# Side-chain replacements in a minibinder against a Haloarcula cupin protein

The target is a cupin domain-containing protein from Haloarcula: MNVVADDSFEEVEVEPGVYLAQLAGGEEMSIQHLRMEPDALIPEHSHHHEQVGFVYQGEQTFVLEDGEAVTVGPGGSYQLASHEVHEVENRGDEELLAVDIFSPPRTNPDWME

The starting design is an 82-residue helical minibinder: SRIEKLREKRLKGVEYQVTSLKIYGQHKNAELGEEAVEVYKEYEKDREKAKEIIKEMMREAKEKGRSDLFYLLEDLYRILEL

Predicted starting complex, target first:
């Protein structure tokens, strides 16, 4: 059993106004926190991890490879397939707060290599 | 050009992924990813040389089981193929 308390996770600003924090992880999946200020953007990217997520504040807008935009608000959830290309934006007026779950887990620290 | 803009857009995505490796405690993978991005930038006018170097890094990452790094390097390699 692994716990990451709300006062013990450490945010890193990975893009202007985009903050990620590693949360709990195990053998099959890991969870991370996402905080985005209004107008912040995560560049278009992909990863081999399947991703599911949940928005608990604000709005998260996904821009897909074909240019389609999909917006998810509080209480909403989403799934991104392995290698699915996506860009993420906060087009709203308030801070976006979400959690993202990855499988396989994103918890391979240097000492496990 | 349209291709140059696409390359720039995708490079930003790779750089984001490199930075994100640090939050997972994957500091060696982040270091190697940063090296790969520097190779891309240093050999901007010799893409075949950049591809050769990145492909070798991919082989080593796969051999050592660095899956997150391997797929990040693969994305960078695909930018060079554009």

Binder helix 1 lies across the target's hydrophobic Val12, Val14, Leu20 and Ile42 and the loop from Pro43 to Ser46. Helix 4 meets target His48, His49 and His83, while the loop after helix 1 reaches the target's C-terminal stretch.

All structures and binding changes here are computer predictions, with no laboratory measurement behind them. Each round is compared with the parent, the best design so far.

## Round 1: Asp68→Leu

Asp68→Leu, in helix 4, is predicted to be strongly deleterious. Aspartate hydrogen-bonds to target His49, which a leucine side chain cannot do. The variant has no reliable docking position, so blaming that bond is an inference.

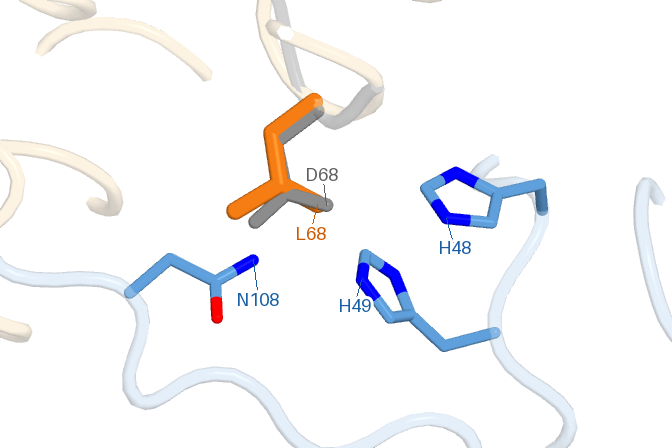
Asp68→Leu overlaid on the parent's pose, with the old side chain gray, the new one orange, and target His48, His49 and Asn108 blue. Dashes in these pictures mark polar contacts in a single prediction; the discussion ignores those that don't recur across predictions.

## Round 2: Gly25→Phe/Asp68→Ser

With Gly25→Phe/Asp68→Ser, computed binding goes down sharply, and the binder's placement becomes uncertain. The parent's Gly25 bonds backbone to backbone with target Asp110. Phenylalanine may distort that binder loop, or serine may fall short of target His49.

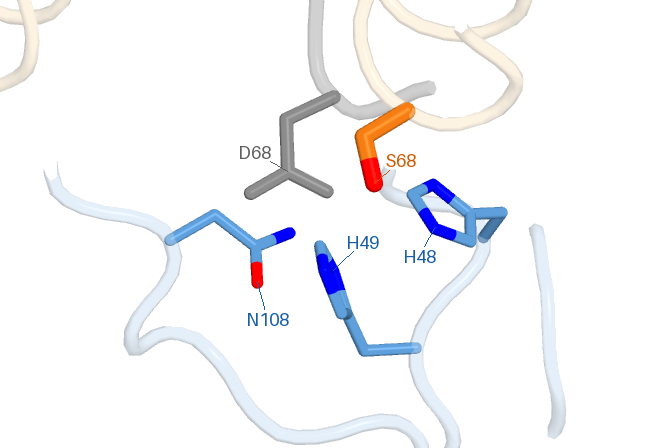
Asp68→Ser on the parent's pose, beside target His48, His49 and Asn108.

## Round 3: Lys12→Asn/Tyr16→His/Gln17→Gly

Lys12→Asn/Tyr16→His/Gln17→Gly ranks far worse and yields no trustworthy complex. In the parent, Lys12 rests on target Pro43, Tyr16 covers the hydrophobic patch, and Gln17 bonds to the backbone of target Ser46. Smaller side chains probably surrender much of this, and glycine may also loosen helix 1.

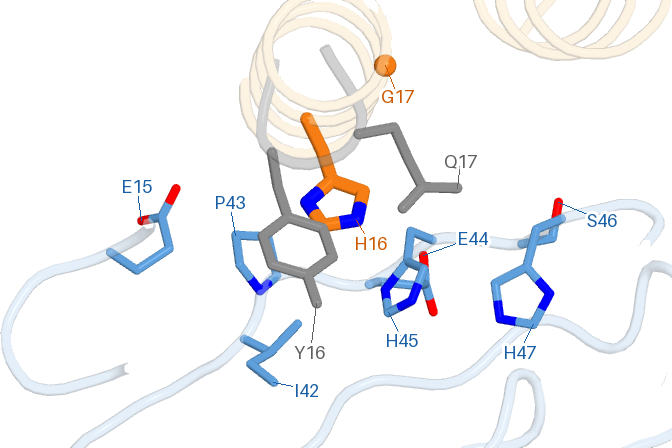
Tyr16→His/Gln17→Gly on the parent's pose, near target Ile42, Pro43, His45 and Ser46.

## Round 4: Gln17→Asn

Gln17→Asn far outperforms the parent in silico and is carried forward. The shorter amide still touches target His45 and bonds to the Ser46 backbone. Binder Ile23 gains contact with target Val14 and Gln22, and binder Tyr24 also reaches that glutamine. Making the same bond with a shorter reach may let the helix settle closer.

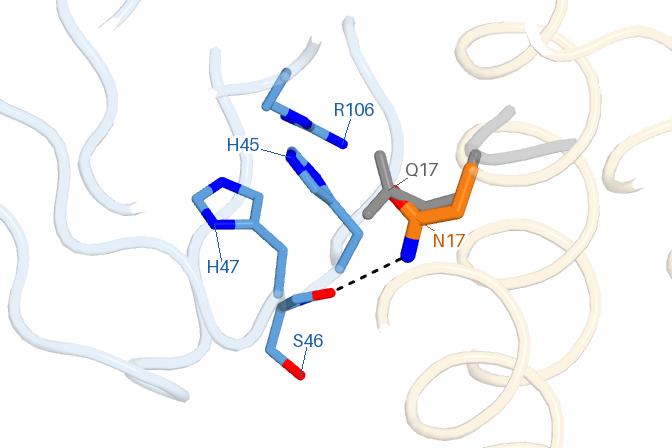
Gln17→Asn with target His45, Ser46, His47 and Arg106.

## Round 5: Tyr24→Ser/Gly65→Asn

Tyr24→Ser/Gly65→Asn is predicted to bind much more weakly. At the end of helix 1, Tyr24 hydrogen-bonds to target Gln32 and Arg106, whereas serine only grazes the area. Loop position 65 loses its faint contact with target Trp111. Binder Tyr16 and Ile23 also lose some packing, suggesting a poorly seated helix.

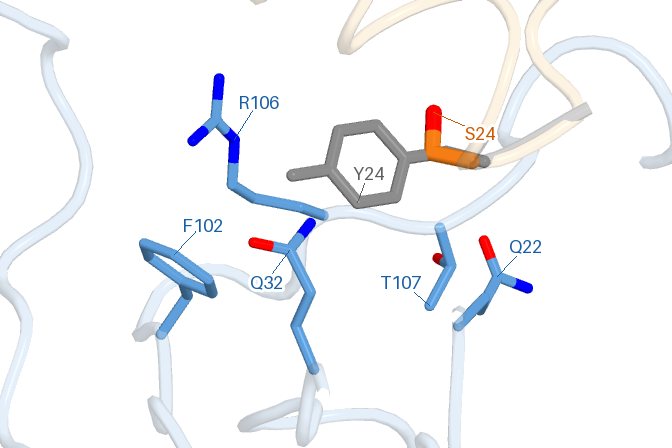
Tyr24→Ser among target Gln22, Gln32, Arg106 and Thr107.

## Round 6: Ser20→Gln/Tyr24→Ala

Ser20→Gln/Tyr24→Ala ranks better and becomes the parent. In helix 1, Ser20 hardly reaches target Leu20, but glutamine bonds to target Gln32 and lies against Arg106, the tyrosine's former partners. Ala24 touches target Thr107. Although some packing is lost elsewhere, glutamine appears to take over the tyrosine's job, which could explain why a small residue at 24 is tolerated here.

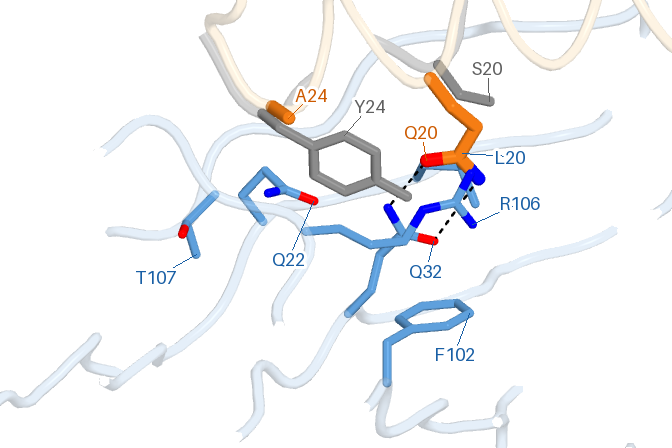
Ser20→Gln/Tyr24→Ala with target Leu20, Gln32, Arg106 and Thr107.

## Round 7: Tyr71→Met

Tyr71→Met, in helix 4, sends computed binding steeply down. Tyrosine lies against target His48 and His83, while methionine keeps only His48. A broad, flat ring probably spans these histidines better than a flexible chain.

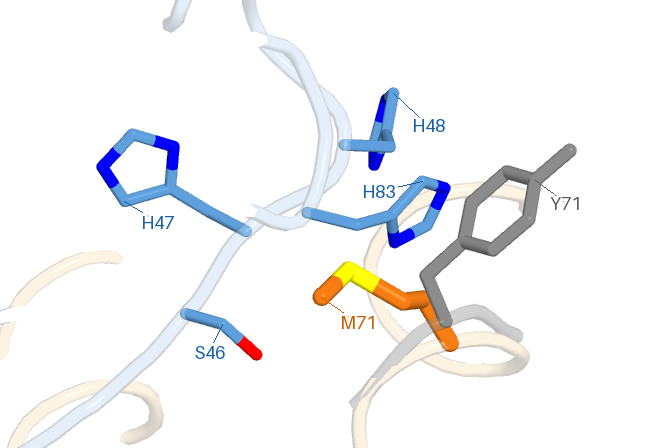
Tyr71→Met beside target His48 and His83.

## Round 8: Ser67→Thr

Ser67→Thr is predicted to be neutral and is not kept. The added methyl group in helix 4 turns a glancing contact with target His48 into fuller packing, so an extra contact need not improve a design.

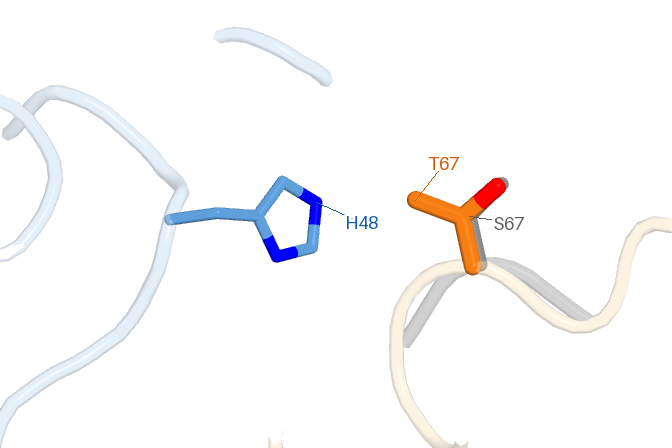
Ser67→Thr next to target His48.

## Round 9: Tyr16→Phe/Glu81→Ala

Tyr16→Phe/Glu81→Ala underperforms badly in silico. Without its hydroxyl, the ring keeps target Ile42 and His45 but trades Glu15 and Pro43 for Leu20. Position 81, in helix 4, makes no lasting target contact, so the ring is the likelier cause.

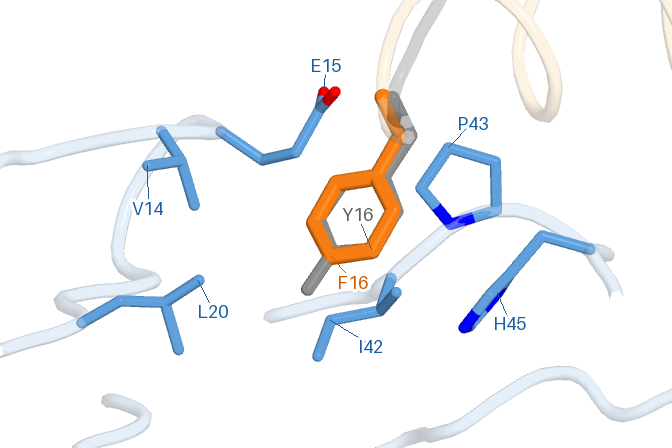
Tyr16→Phe with target Glu15, Leu20, Ile42, Pro43 and His45.

## Round 10: Tyr16→Phe/Arg59→Glu/Leu80→Ala

Tyr16→Phe/Arg59→Glu/Leu80→Ala ranks far worse. Phenylalanine makes the same trade, while positions 59 and 80, in helices 3 and 4, stay off the interface. A repeated loss with different companions suggests that the hydroxyl matters, though effects on the binder's fold remain possible.

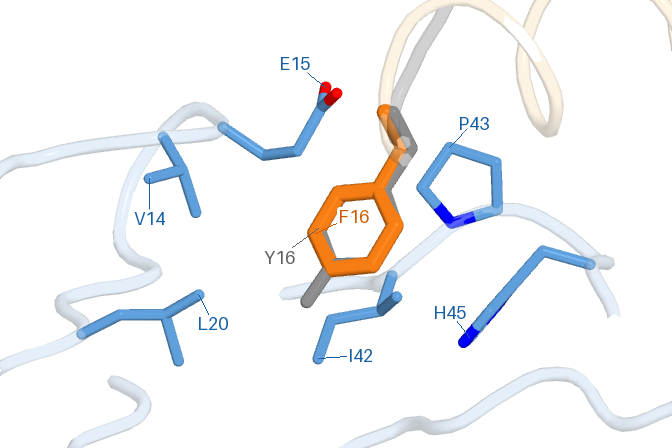
Tyr16→Phe amid target Val14, Glu15, Leu20, Ile42, Pro43 and His45.

## Round 11: Tyr16→Leu/Asp75→Glu

For Tyr16→Leu/Asp75→Glu, the prediction is much weaker binding. Leucine touches target Val14 and His45 but gives up Glu15, Ile42 and Pro43. In helix 4, Glu75 gains a hydrogen bond to target Ser46. This and other new bonds seemingly cannot make up for the missing ring.

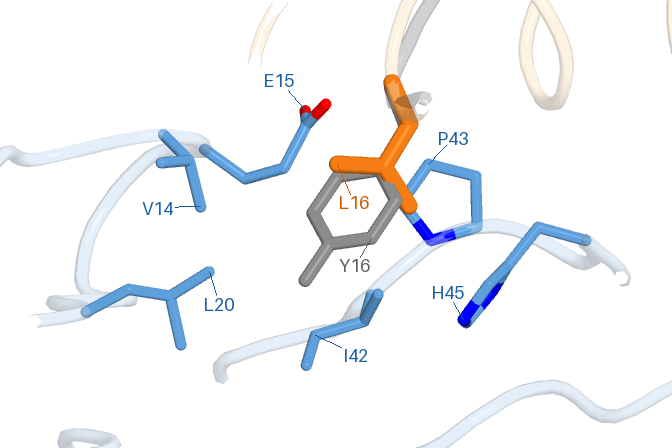
Tyr16→Leu near target Val14, Ile42, Pro43 and His45.

## Round 12: Lys9→Leu/Gln26→Leu/Asp68→Tyr

Lys9→Leu/Gln26→Leu/Asp68→Tyr is predicted to be highly deleterious, with no dependable binding mode. The parent's Lys9 forms a salt bridge with target Glu44, its Gln26 bonds to the backbone of target Thr107, and its Asp68 bonds to target His48 and His49. Losing any of these polar links could be responsible.

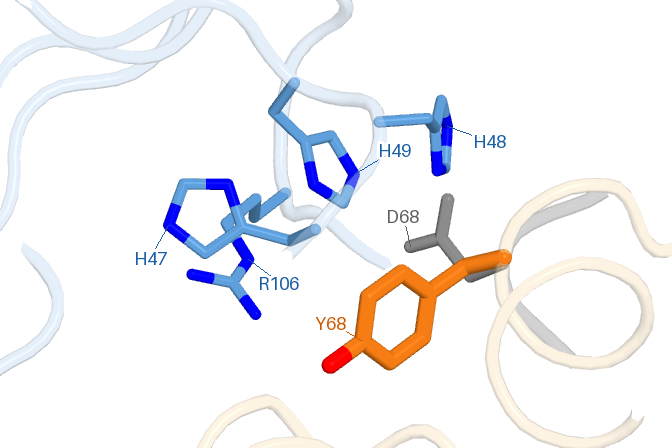
Asp68→Tyr on the parent's pose, with target His47, His48, His49 and Arg106.

## Round 13: Ala24→Tyr/Gln26→Met/Lys28→Arg

After Ala24→Tyr/Gln26→Met/Lys28→Arg, computed binding falls a long way. Tyr24 regains its bond to target Gln32, but binder Gln20 loses its packing against target Arg106, so the two may compete for space. Met26 lacks the bond to the target's Thr107 backbone, and position 28 has no stable target contact either way. The individual effects cannot be separated.

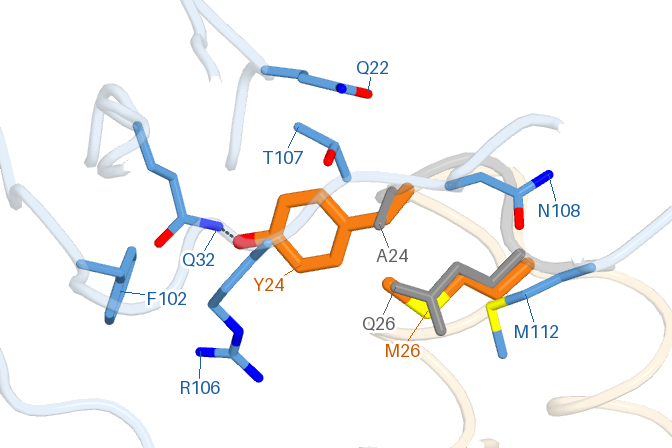
Ala24→Tyr/Gln26→Met with target Gln32, Arg106, Thr107 and Asn108.

## Round 14: Glu42→Lys

Glu42→Lys ranks about level with the parent and is not retained. Neither side chain engages the target from this spot in helix 2, which probably explains why reversing the charge matters little.

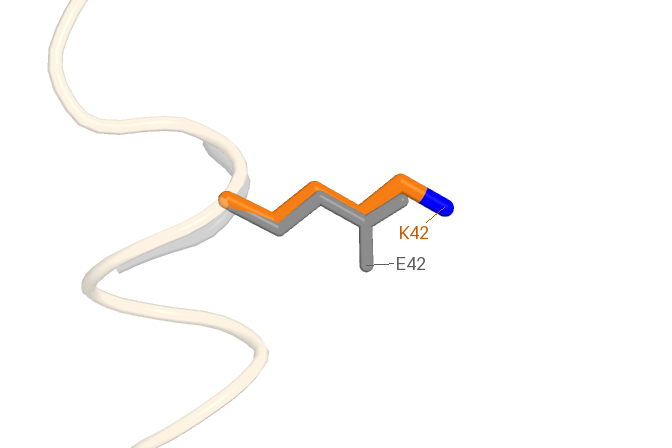
Glu42→Lys, with no target residue near enough to draw.

## Round 15: Glu8→Ala/Ile23→Val/Asp75→Asn

Glu8→Ala/Ile23→Val/Asp75→Asn is predicted to bind more tightly and becomes the parent. Val23 keeps target Val12 and Gln22 while exchanging Val14 for Leu20. Asn75 bonds to both the backbone and side chain of target Ser46, which aspartate only brushes, perhaps because an amide can donate hydrogen bonds as well as accept them. Position 8 stays off the interface, and no single replacement can be credited.

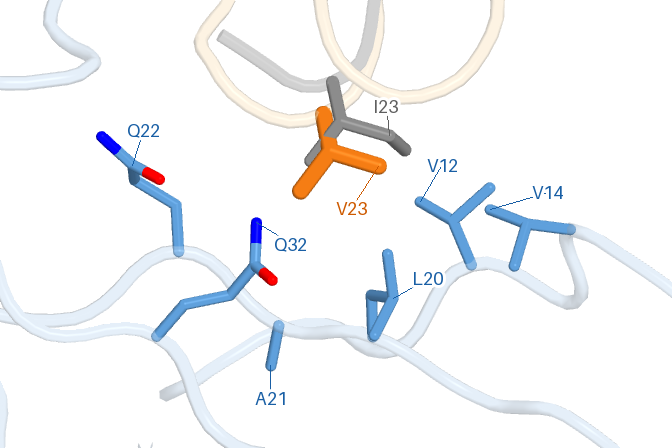
Ile23→Val among target Val12, Val14, Leu20 and Gln22.

## Round 16: Arg10→Tyr/Lys12→Tyr/Gly65→Ser

Arg10→Tyr/Lys12→Tyr/Gly65→Ser greatly underperforms in silico and cannot be placed reliably. The parent's Lys12 rests on target Pro43, while its Arg10 and Gly65 only skim target Glu65 and Trp111, respectively. Bulky rings or a less flexible loop might interfere, but the contacts do not settle the cause.

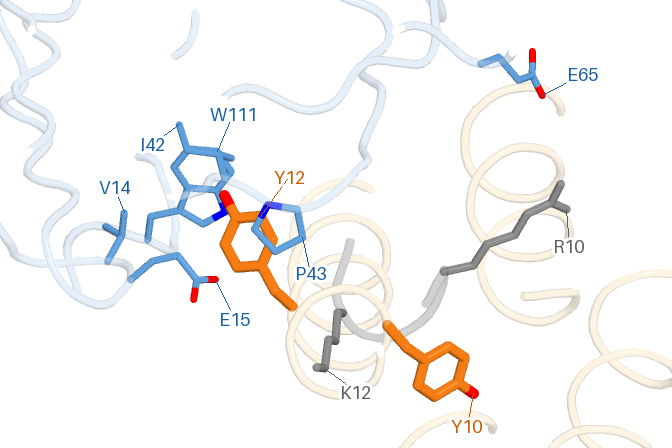
Arg10→Tyr/Lys12→Tyr on the parent's pose, near target Glu15, Pro43 and Glu65.

## Round 17: Tyr71→Gln

Tyr71→Gln ranks worse. Glutamine touches target His47 and His48 but misses His83, and binder Asp68 loses its packing against target His48. As with methionine, failing to span the histidines is a plausible cause.

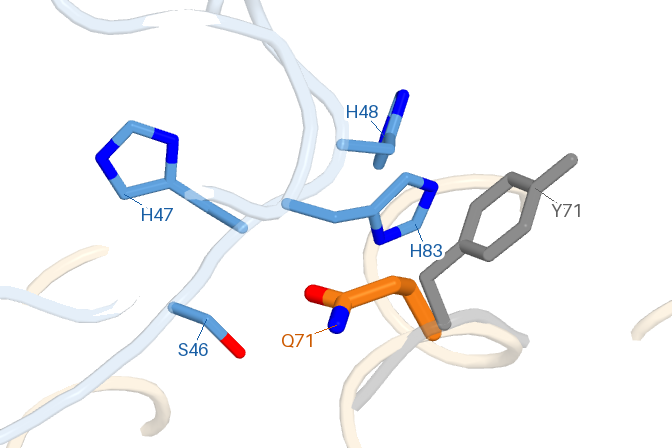
Tyr71→Gln with target His47, His48 and His83.

## The resulting design

The best design carries Glu8→Ala/Gln17→Asn/Ser20→Gln/Ile23→Val/Tyr24→Ala/Asp75→Asn. It ranks far better than the start and has a confidently predicted interface.

Its sequence is: SRIEKLRAKRLKGVEYNVTQLKVAGQHKNAELGEEAVEVYKEYEKDREKAKEIIKEMMREAKEKGRSDLFYLLENLYRILEL

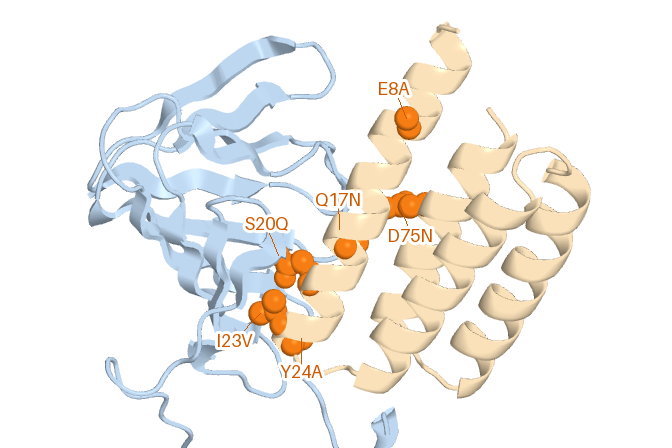
The final complex, with the target pale blue, the binder pale orange and the replaced side chains as orange spheres.

## What this target wants from a binder

On helix 1, the predictions favor tyrosine at 16 against the target's Ile42, Pro43 and His45, and a compact hydrophobic residue at 23. Asparagine at 17, bonding to the target's Ser46 backbone, is the only gain traced to a single replacement. Glutamine at 20, reaching target Gln32, is favored together with alanine at 24.

On helix 4, they favor aspartate at 68 and tyrosine at 71 against the target's histidines. Asparagine at 75, lysines at 9 and 12, and the Gly25–Gln26 loop also look worth keeping, though that evidence comes from combined replacements.

The predictions argue against trimming either interface tyrosine, swapping polar anchors for hydrophobic side chains, or shrinking position 24 without supplying another partner for target Gln32.